The target is a putative pterin-4-alpha-carbinolamine dehydratase from a Rhodothermaceae bacterium.

Target sequence: MNRDPLDQKTLNDALASLQNWEFRNDRLTRTFKFADFREAVAFIVRIGFCADHLDHHPILYNVYNQVSIELTTHSAGNRVSQMDVLLAQAIDKVFGK

Starting minibinder: MSERDFTERVSITVTVNRKSPGAGREYWAKLLAGRLILLELHEANPDILPEFRISWTDEDDDQ

This is the structural model for those sequences.
């Protein structure tokens, strides 16, 4: 089950490979900015498909062109698991493409 | 929209009870609906500041 909490070494390795994600309060956090609201909405819809495919959903806040995402795993005691890393990677691919 | 001179804020805040049957599907549905509502409102009036938040809840406090 990839929803087990990551040990510190594995977490540190994952963070080294994740672009611009921060680890704070047992969460992976990143804020994305777009040219306008349309682009932010398009991004949110695309990452929604990623989240649905993985059956793993973020905490999400959007105001106009800015999207803030927090990733954590409830069954891991609200800590970061491999599922959070996989979703962060999928989100980065959507943003970077 | 120069200088971000919004004259009105419309906010949608939703939570999903992670213990509900089909919670993942509910999250997905609320995410999409909230986006479409705010998109249409902002397209009709660019002076509206659209704000959206979705998160999980562990318990139903409104029993």
């Amino acid at each position: 089950m990839n929803r087990d909490p990551l040990d510190q070494k594995t977490l540190n390795d994952a963070l080294a490979s994740l672009q611009n994600w921060e680890f704070r309060n047992d969460r992976l956090t990143r804020t994305f900015k777009f040219a306008d609201f349309r682009e932010a909405v398009a991004f949110i819809v695309r990452i929604g498909f990623c989240a649905d495919h993985l059956d793993h959903h973020p905490i999400l806040y959007n105001v106009y062109n800015q999207v803030s995402i927090e990733l954590t795993t409830h069954s891991a005691g609200n800590r970061v698991s491999q599922m959070d890393v996989l979703l962060a990677q999928a989100i980065d691919k959507v943003f970077g493409k | 929209m120069s200088e971000r001179d919004f004259t009105e804020r419309v906010s949608i805040t939703v939570t999903v009870n992670r213990k509900s049957p089909g919670a993942g599907r509910e999250y997905w549905a609320k995410l999409l609906a909230g986006r479409l509502i705010l998109l249409e409102l902002h397209e009709a009036n660019p002076d509206i500041l659209p704000e959206f938040r979705i998160s999980w809840t562990d318990e139903d406090d409104d029993q």

Every structure here is predicted, and every verdict on binding is computed from those structures rather than measured.

The first candidate, E3K+G24S+W28L, is predicted to strengthen binding greatly. On the binder's helix, G24 only grazes the target, whereas serine adds a hydroxyl and hydrogen bonds to target D55. L28 keeps tryptophan's contacts with target G48 and F49 and also reaches D52. Loop position 3 has no steady partner either way. The helix probably seats better, though no single swap can take the credit. All three become part of the baseline.

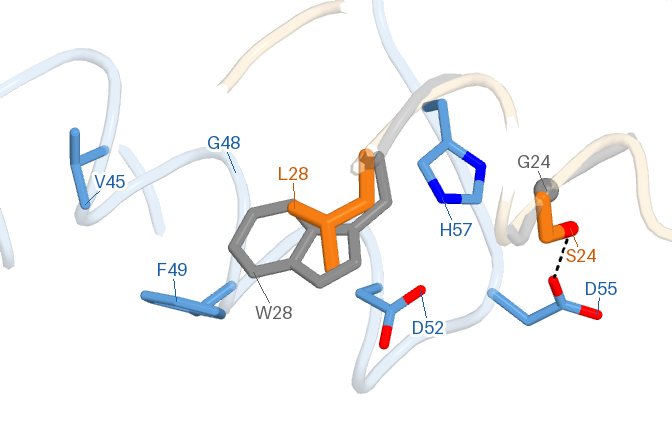
W28L and G24S, with old side chains in gray, new ones in orange, and target residues including G48, F49, D52 and D55 in blue. Throughout, dashed lines are the polar contacts of just the one model drawn; some don't hold up in repeat predictions, and the text doesn't count them.

R4N+F6G+L32A is expected to reduce affinity sharply. The binder's loop residues R4 and F6 both rest against target Y64, while its L32 covers target V45 and F49. None of the shorter replacements holds a contact, so lost packing at either site could be responsible.

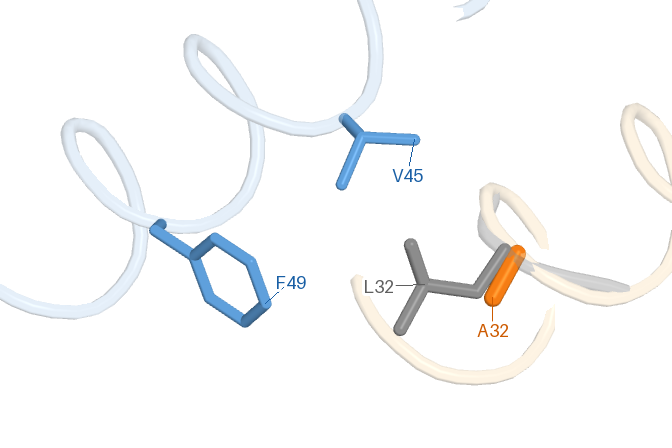
L32A beside target V45 and F49.

With R4Q+Y27K+F52S, predicted binding is much weaker, and the binder cannot be placed reliably. In the baseline, R4 touches target Y64, Y27 lies against target H57 and P58, and the strand residue F52 meets target L60. Trading two aromatic rings for polar side chains plausibly removes too much packing.

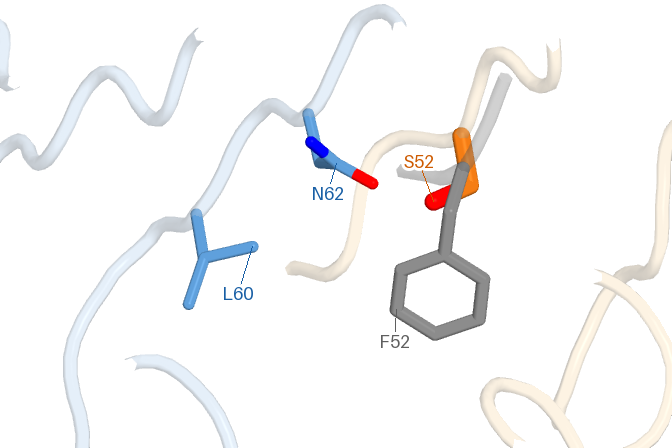
F52S with target L60 and N62.

L31D+S55K is predicted to weaken binding substantially. The binder's L31 sits against target I44 and L60, but aspartate hardly reaches I44, and a charge is probably unwelcome on so greasy a patch. On the binder's strand, lysine loses serine's contact with target I59.

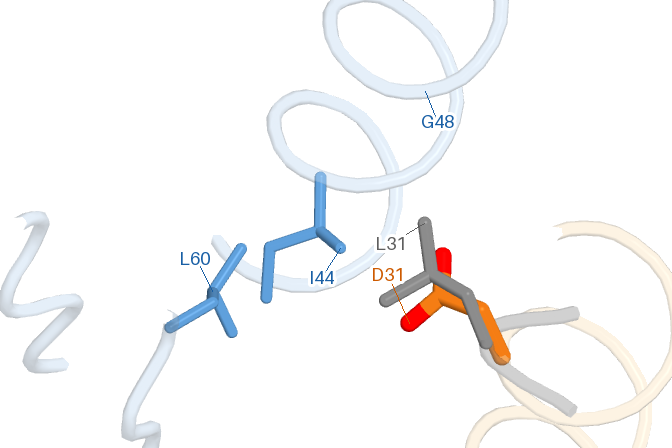
L31D among target I44, G48 and L60.

K30R+L41A is expected to enhance affinity. Neither helix position has a steady target contact before or after, so the contacts do not explain the gain. Both swaps join the baseline.

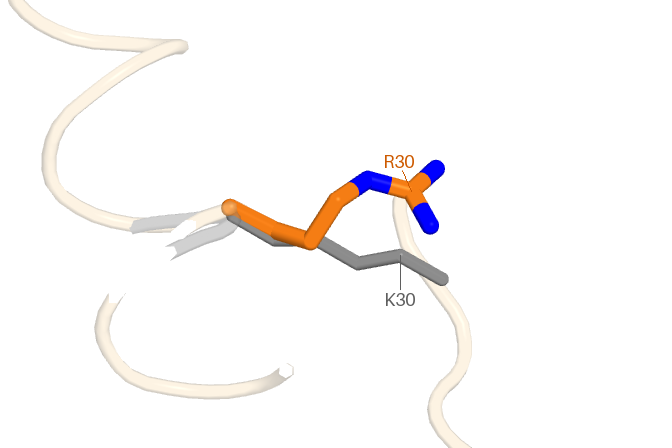
K30R, with no target residue close enough to draw.

For L31G, the prediction is a large loss of affinity. Glycine gives up the packing against target I44 and L60, and the binder's L32 and R35 lose contacts too. This lone swap shows that the leucine matters, probably by filling hydrophobic space and perhaps by steadying a helix that glycine would loosen.

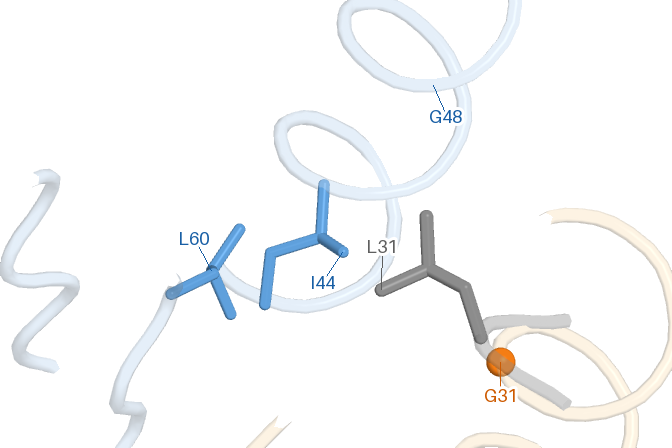
L31G near target I44, G48 and L60.

Y27L+L49A is predicted to weaken binding severely, leaving no dependable model of the complex. The baseline's Y27 both packs against the target and hydrogen bonds to the backbone of target P58, and leucine has neither its ring nor its hydroxyl. Alanine also shortens the strand side chain that meets target V63, so either swap may contribute.

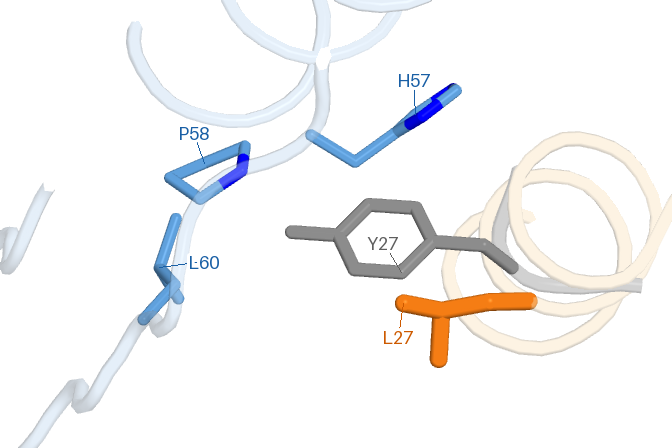
Y27L, laid onto the baseline's pose, with target H57, P58 and L60.

Expected affinity falls steeply with Y27D+L39E+E43F, and the binder's position becomes uncertain. Besides removing the tyrosine, this candidate puts a charge where the binder's L39 meets target F37 and takes away the acid that forms a salt bridge with target R38. Each looks like a chemical mismatch, but their effects cannot be separated.

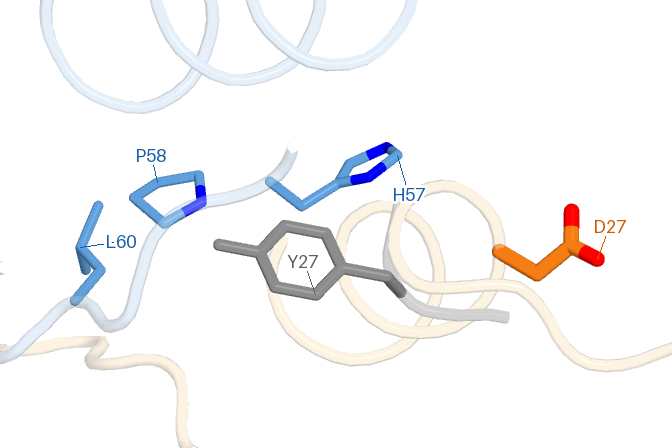
Y27D, overlaid on the baseline's pose, beside target H57, P58 and L60.

S24M+H42A is expected to reduce affinity greatly. No trustworthy arrangement emerges, so the clues lie in the baseline helix, where S24 hydrogen bonds to target D55 and H42 touches target F37 and Y64. Methionine lacks the hydroxyl and alanine lacks the ring, which may loosen both ends of the helix.

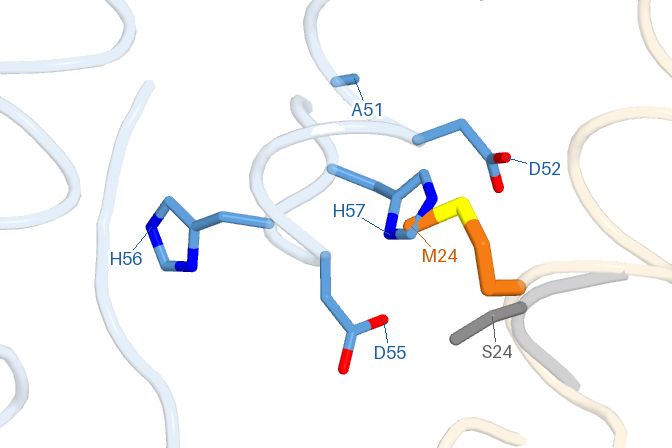
S24M, placed in the baseline's pose, near target D52, D55 and H57.

L39Q is predicted to make binding much weaker. Leucine packs against target F37, while glutamine only brushes F37 and V41. One helical turn away, the binder's R35 shifts from target I44 toward V45 and loses its hydrogen bond to N62. A polar amide seems a poor substitute beside this aromatic ring.

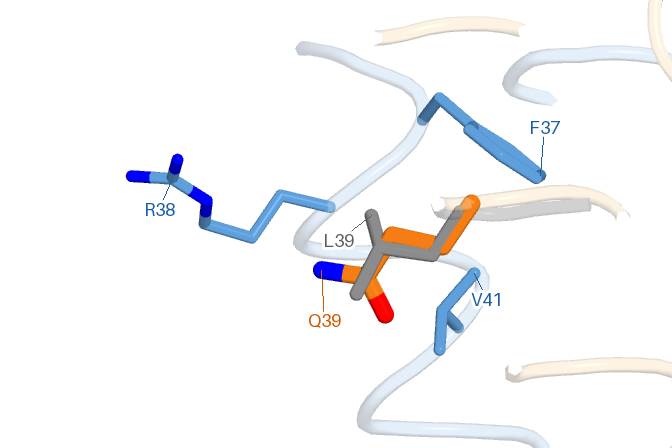
L39Q with target F37, R38 and V41.

F6Y+H42F brings a large drop in predicted affinity, with no reliable placement of the binder. Both original residues touch target Y64, and H42 also meets target F37. Keeping rings at these positions is apparently not enough. The added hydroxyl or the larger, nonpolar ring may fit badly.

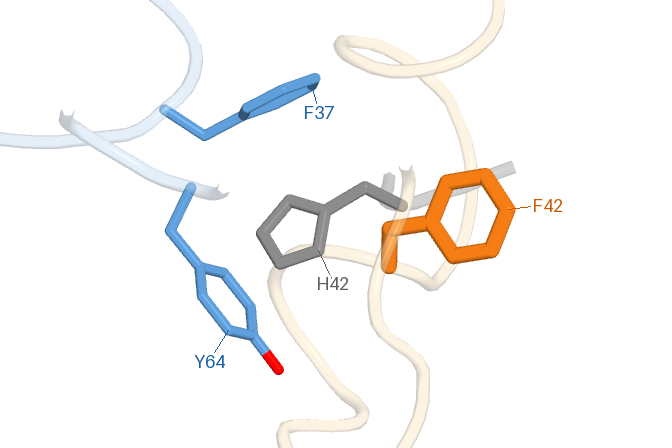
H42F beside target F37 and Y64.

M1S+L39E is predicted to weaken binding. Position 1 makes no steady contact in either form, while glutamate at 39 trades leucine's packing on target F37 for a glancing touch of F37 and V41. That again suggests a poor site for a polar group, though the contacts do not explain why the penalty is milder than with glutamine.

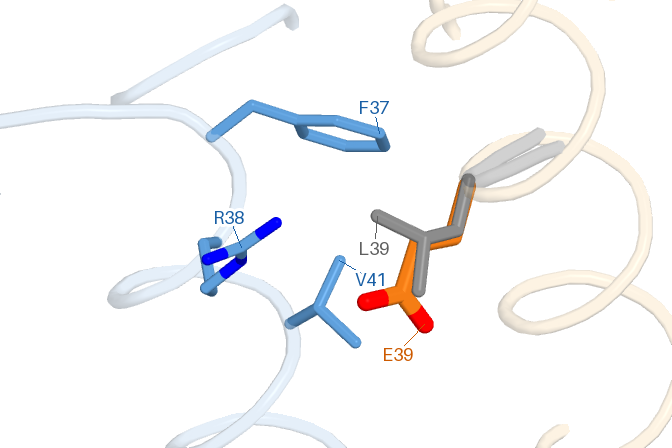
L39E facing target F37, R38 and V41.

E51V+F52L is expected to reduce affinity considerably. On the binder's strand, valine touches target Y61 and V63 but loses glutamate's hydrogen bond to Y61. Leucine keeps the backbone hydrogen bond with target N62, yet no longer packs against L60. Since that backbone pairing survives, the side chains appear to matter in their own right.

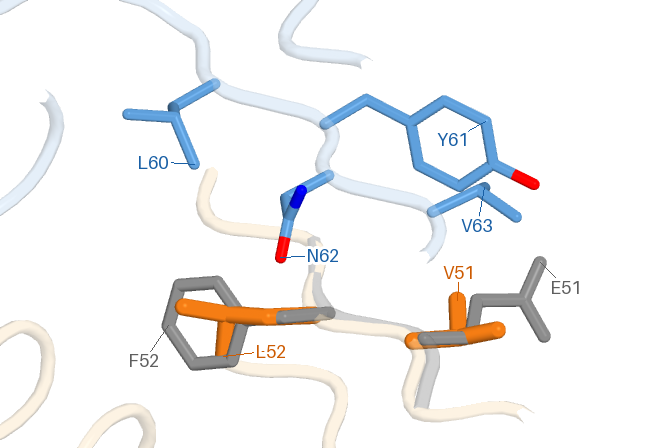
E51V and F52L along target L60, Y61, N62 and V63.

Modelled binding is far weaker for L39I+E43V+R53Q, which has no dependable bound position. Valine cannot keep the salt bridge to target R38, isoleucine reshapes the side chain facing target F37, and glutamine replaces an arginine lying against target Y61. Any of these could contribute.

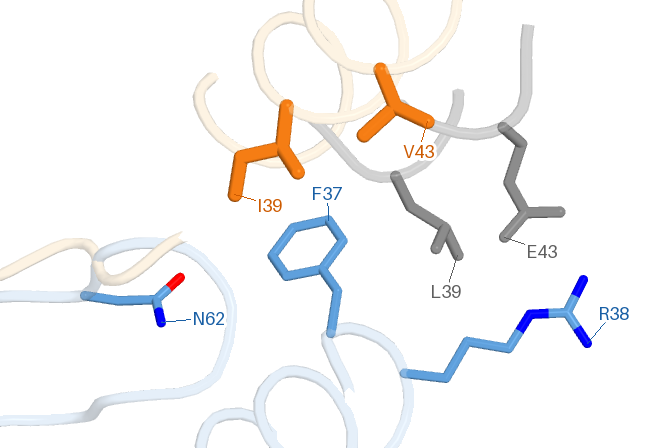
L39I and E43V, laid onto the baseline's pose, with target F37, R38 and N62.

R53E on its own is predicted to weaken binding drastically, and the model no longer places the binder with confidence. In the baseline, this strand arginine rests on target Y61. Its long chain and flat, positive tip generally suit an aromatic ring, and the shorter, negative glutamate probably cannot stand in.

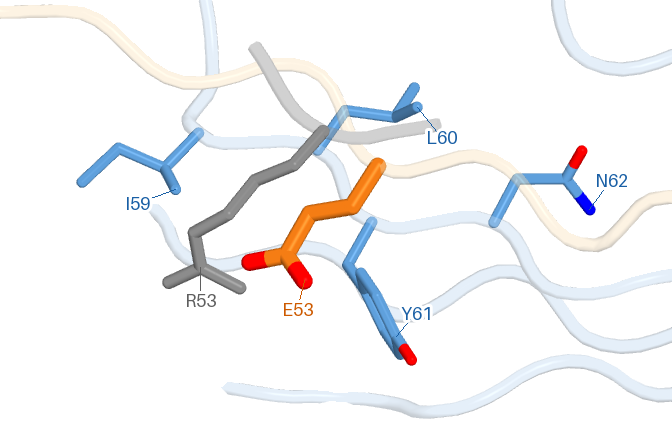
R53E, overlaid on the baseline's pose, alongside target I59, L60, Y61 and N62.

With R18A, expected affinity drops sharply, and the binding position is again uncertain. This loop arginine packs against target H74, which alanine is probably too short to reach. The contact may be an important anchor, or the arginine may help shape the binder's loop.

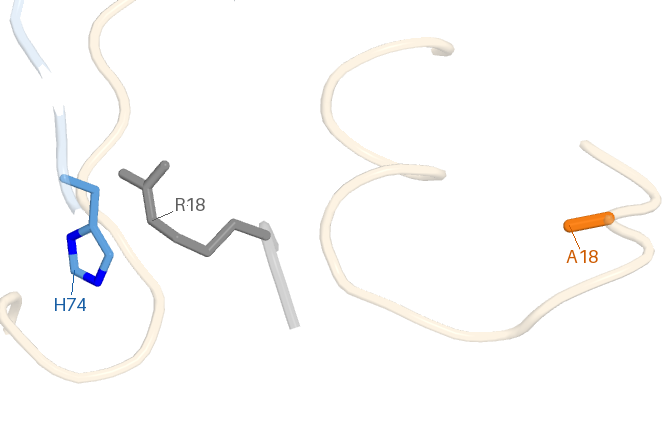
R18A, placed in the baseline's pose, near target H74.

R35M is predicted to strengthen binding. In the binder's helix, arginine packs against target V41 and I44 and hydrogen bonds to N62. Methionine gives up that bond, keeps both packing partners and adds target V45. A flexible, uncharged side chain plausibly suits this hydrophobic patch better. Meanwhile, the binder's L31 trades target L60 for G48, and its W56 loses a hydrogen bond to the backbone of target H57, so neither lost contact seems essential. The swap is kept.

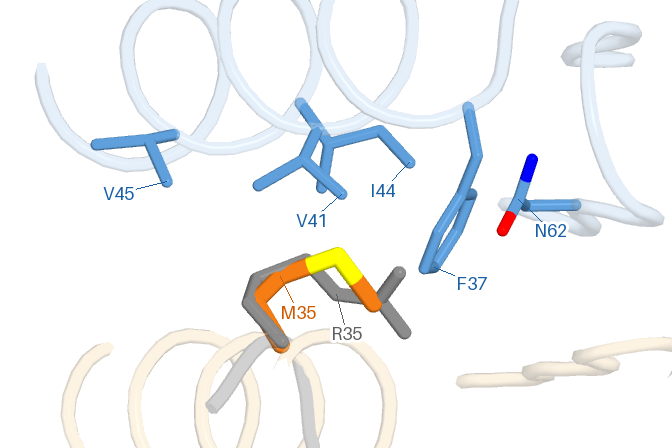
R35M among target F37, V41, I44, V45 and N62.

The best design overall carries E3K+G24S+W28L+K30R+R35M+L41A. Its modelled interface is confident, and it is predicted to bind far more strongly than the starting minibinder.

Final sequence: MSKRDFTERVSITVTVNRKSPGASREYLARLLAGMLILLEAHEANPDILPEFRISWTDEDDDQ

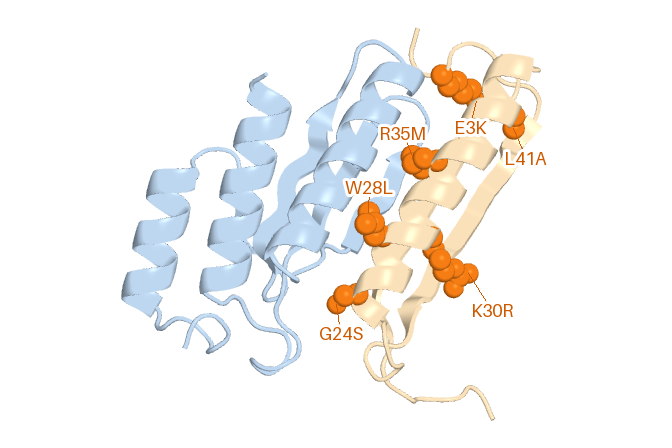
The whole final complex, with the target in pale blue, the binder in pale orange and side chains that differ from the start as orange spheres.

For this target, the predictions favor a binder that lays a helix across the hydrophobic surface running from target F37 to F49 and pairs a strand with target L60, N62 and Y64. The middle of the binder's helix does best with nonpolar side chains. Single swaps support leucine at 31 and 39 and methionine at 35, while the case for leucine at 28 and 32 rests on combined swaps.

Around that core, the predictions favor arginine at binder positions 18 and 53, against target H74 and Y61 respectively, each tested alone. With less certainty, they favor serine at 24 for target D55, tyrosine at 27 for target H57 and P58, histidine at 42 for target F37 and Y64, and glutamate at 43 for target R38. The same caution applies to the binder's E51 and F52, which meet target Y61 and L60.

The changes to avoid, by these predictions, are glycine or aspartate at 31, polar side chains at 39, trimming the arginine at 18 and reversing the charge at 53. Even conservative swaps at the binder's ring-bearing positions 6, 42 and 52 deserve care.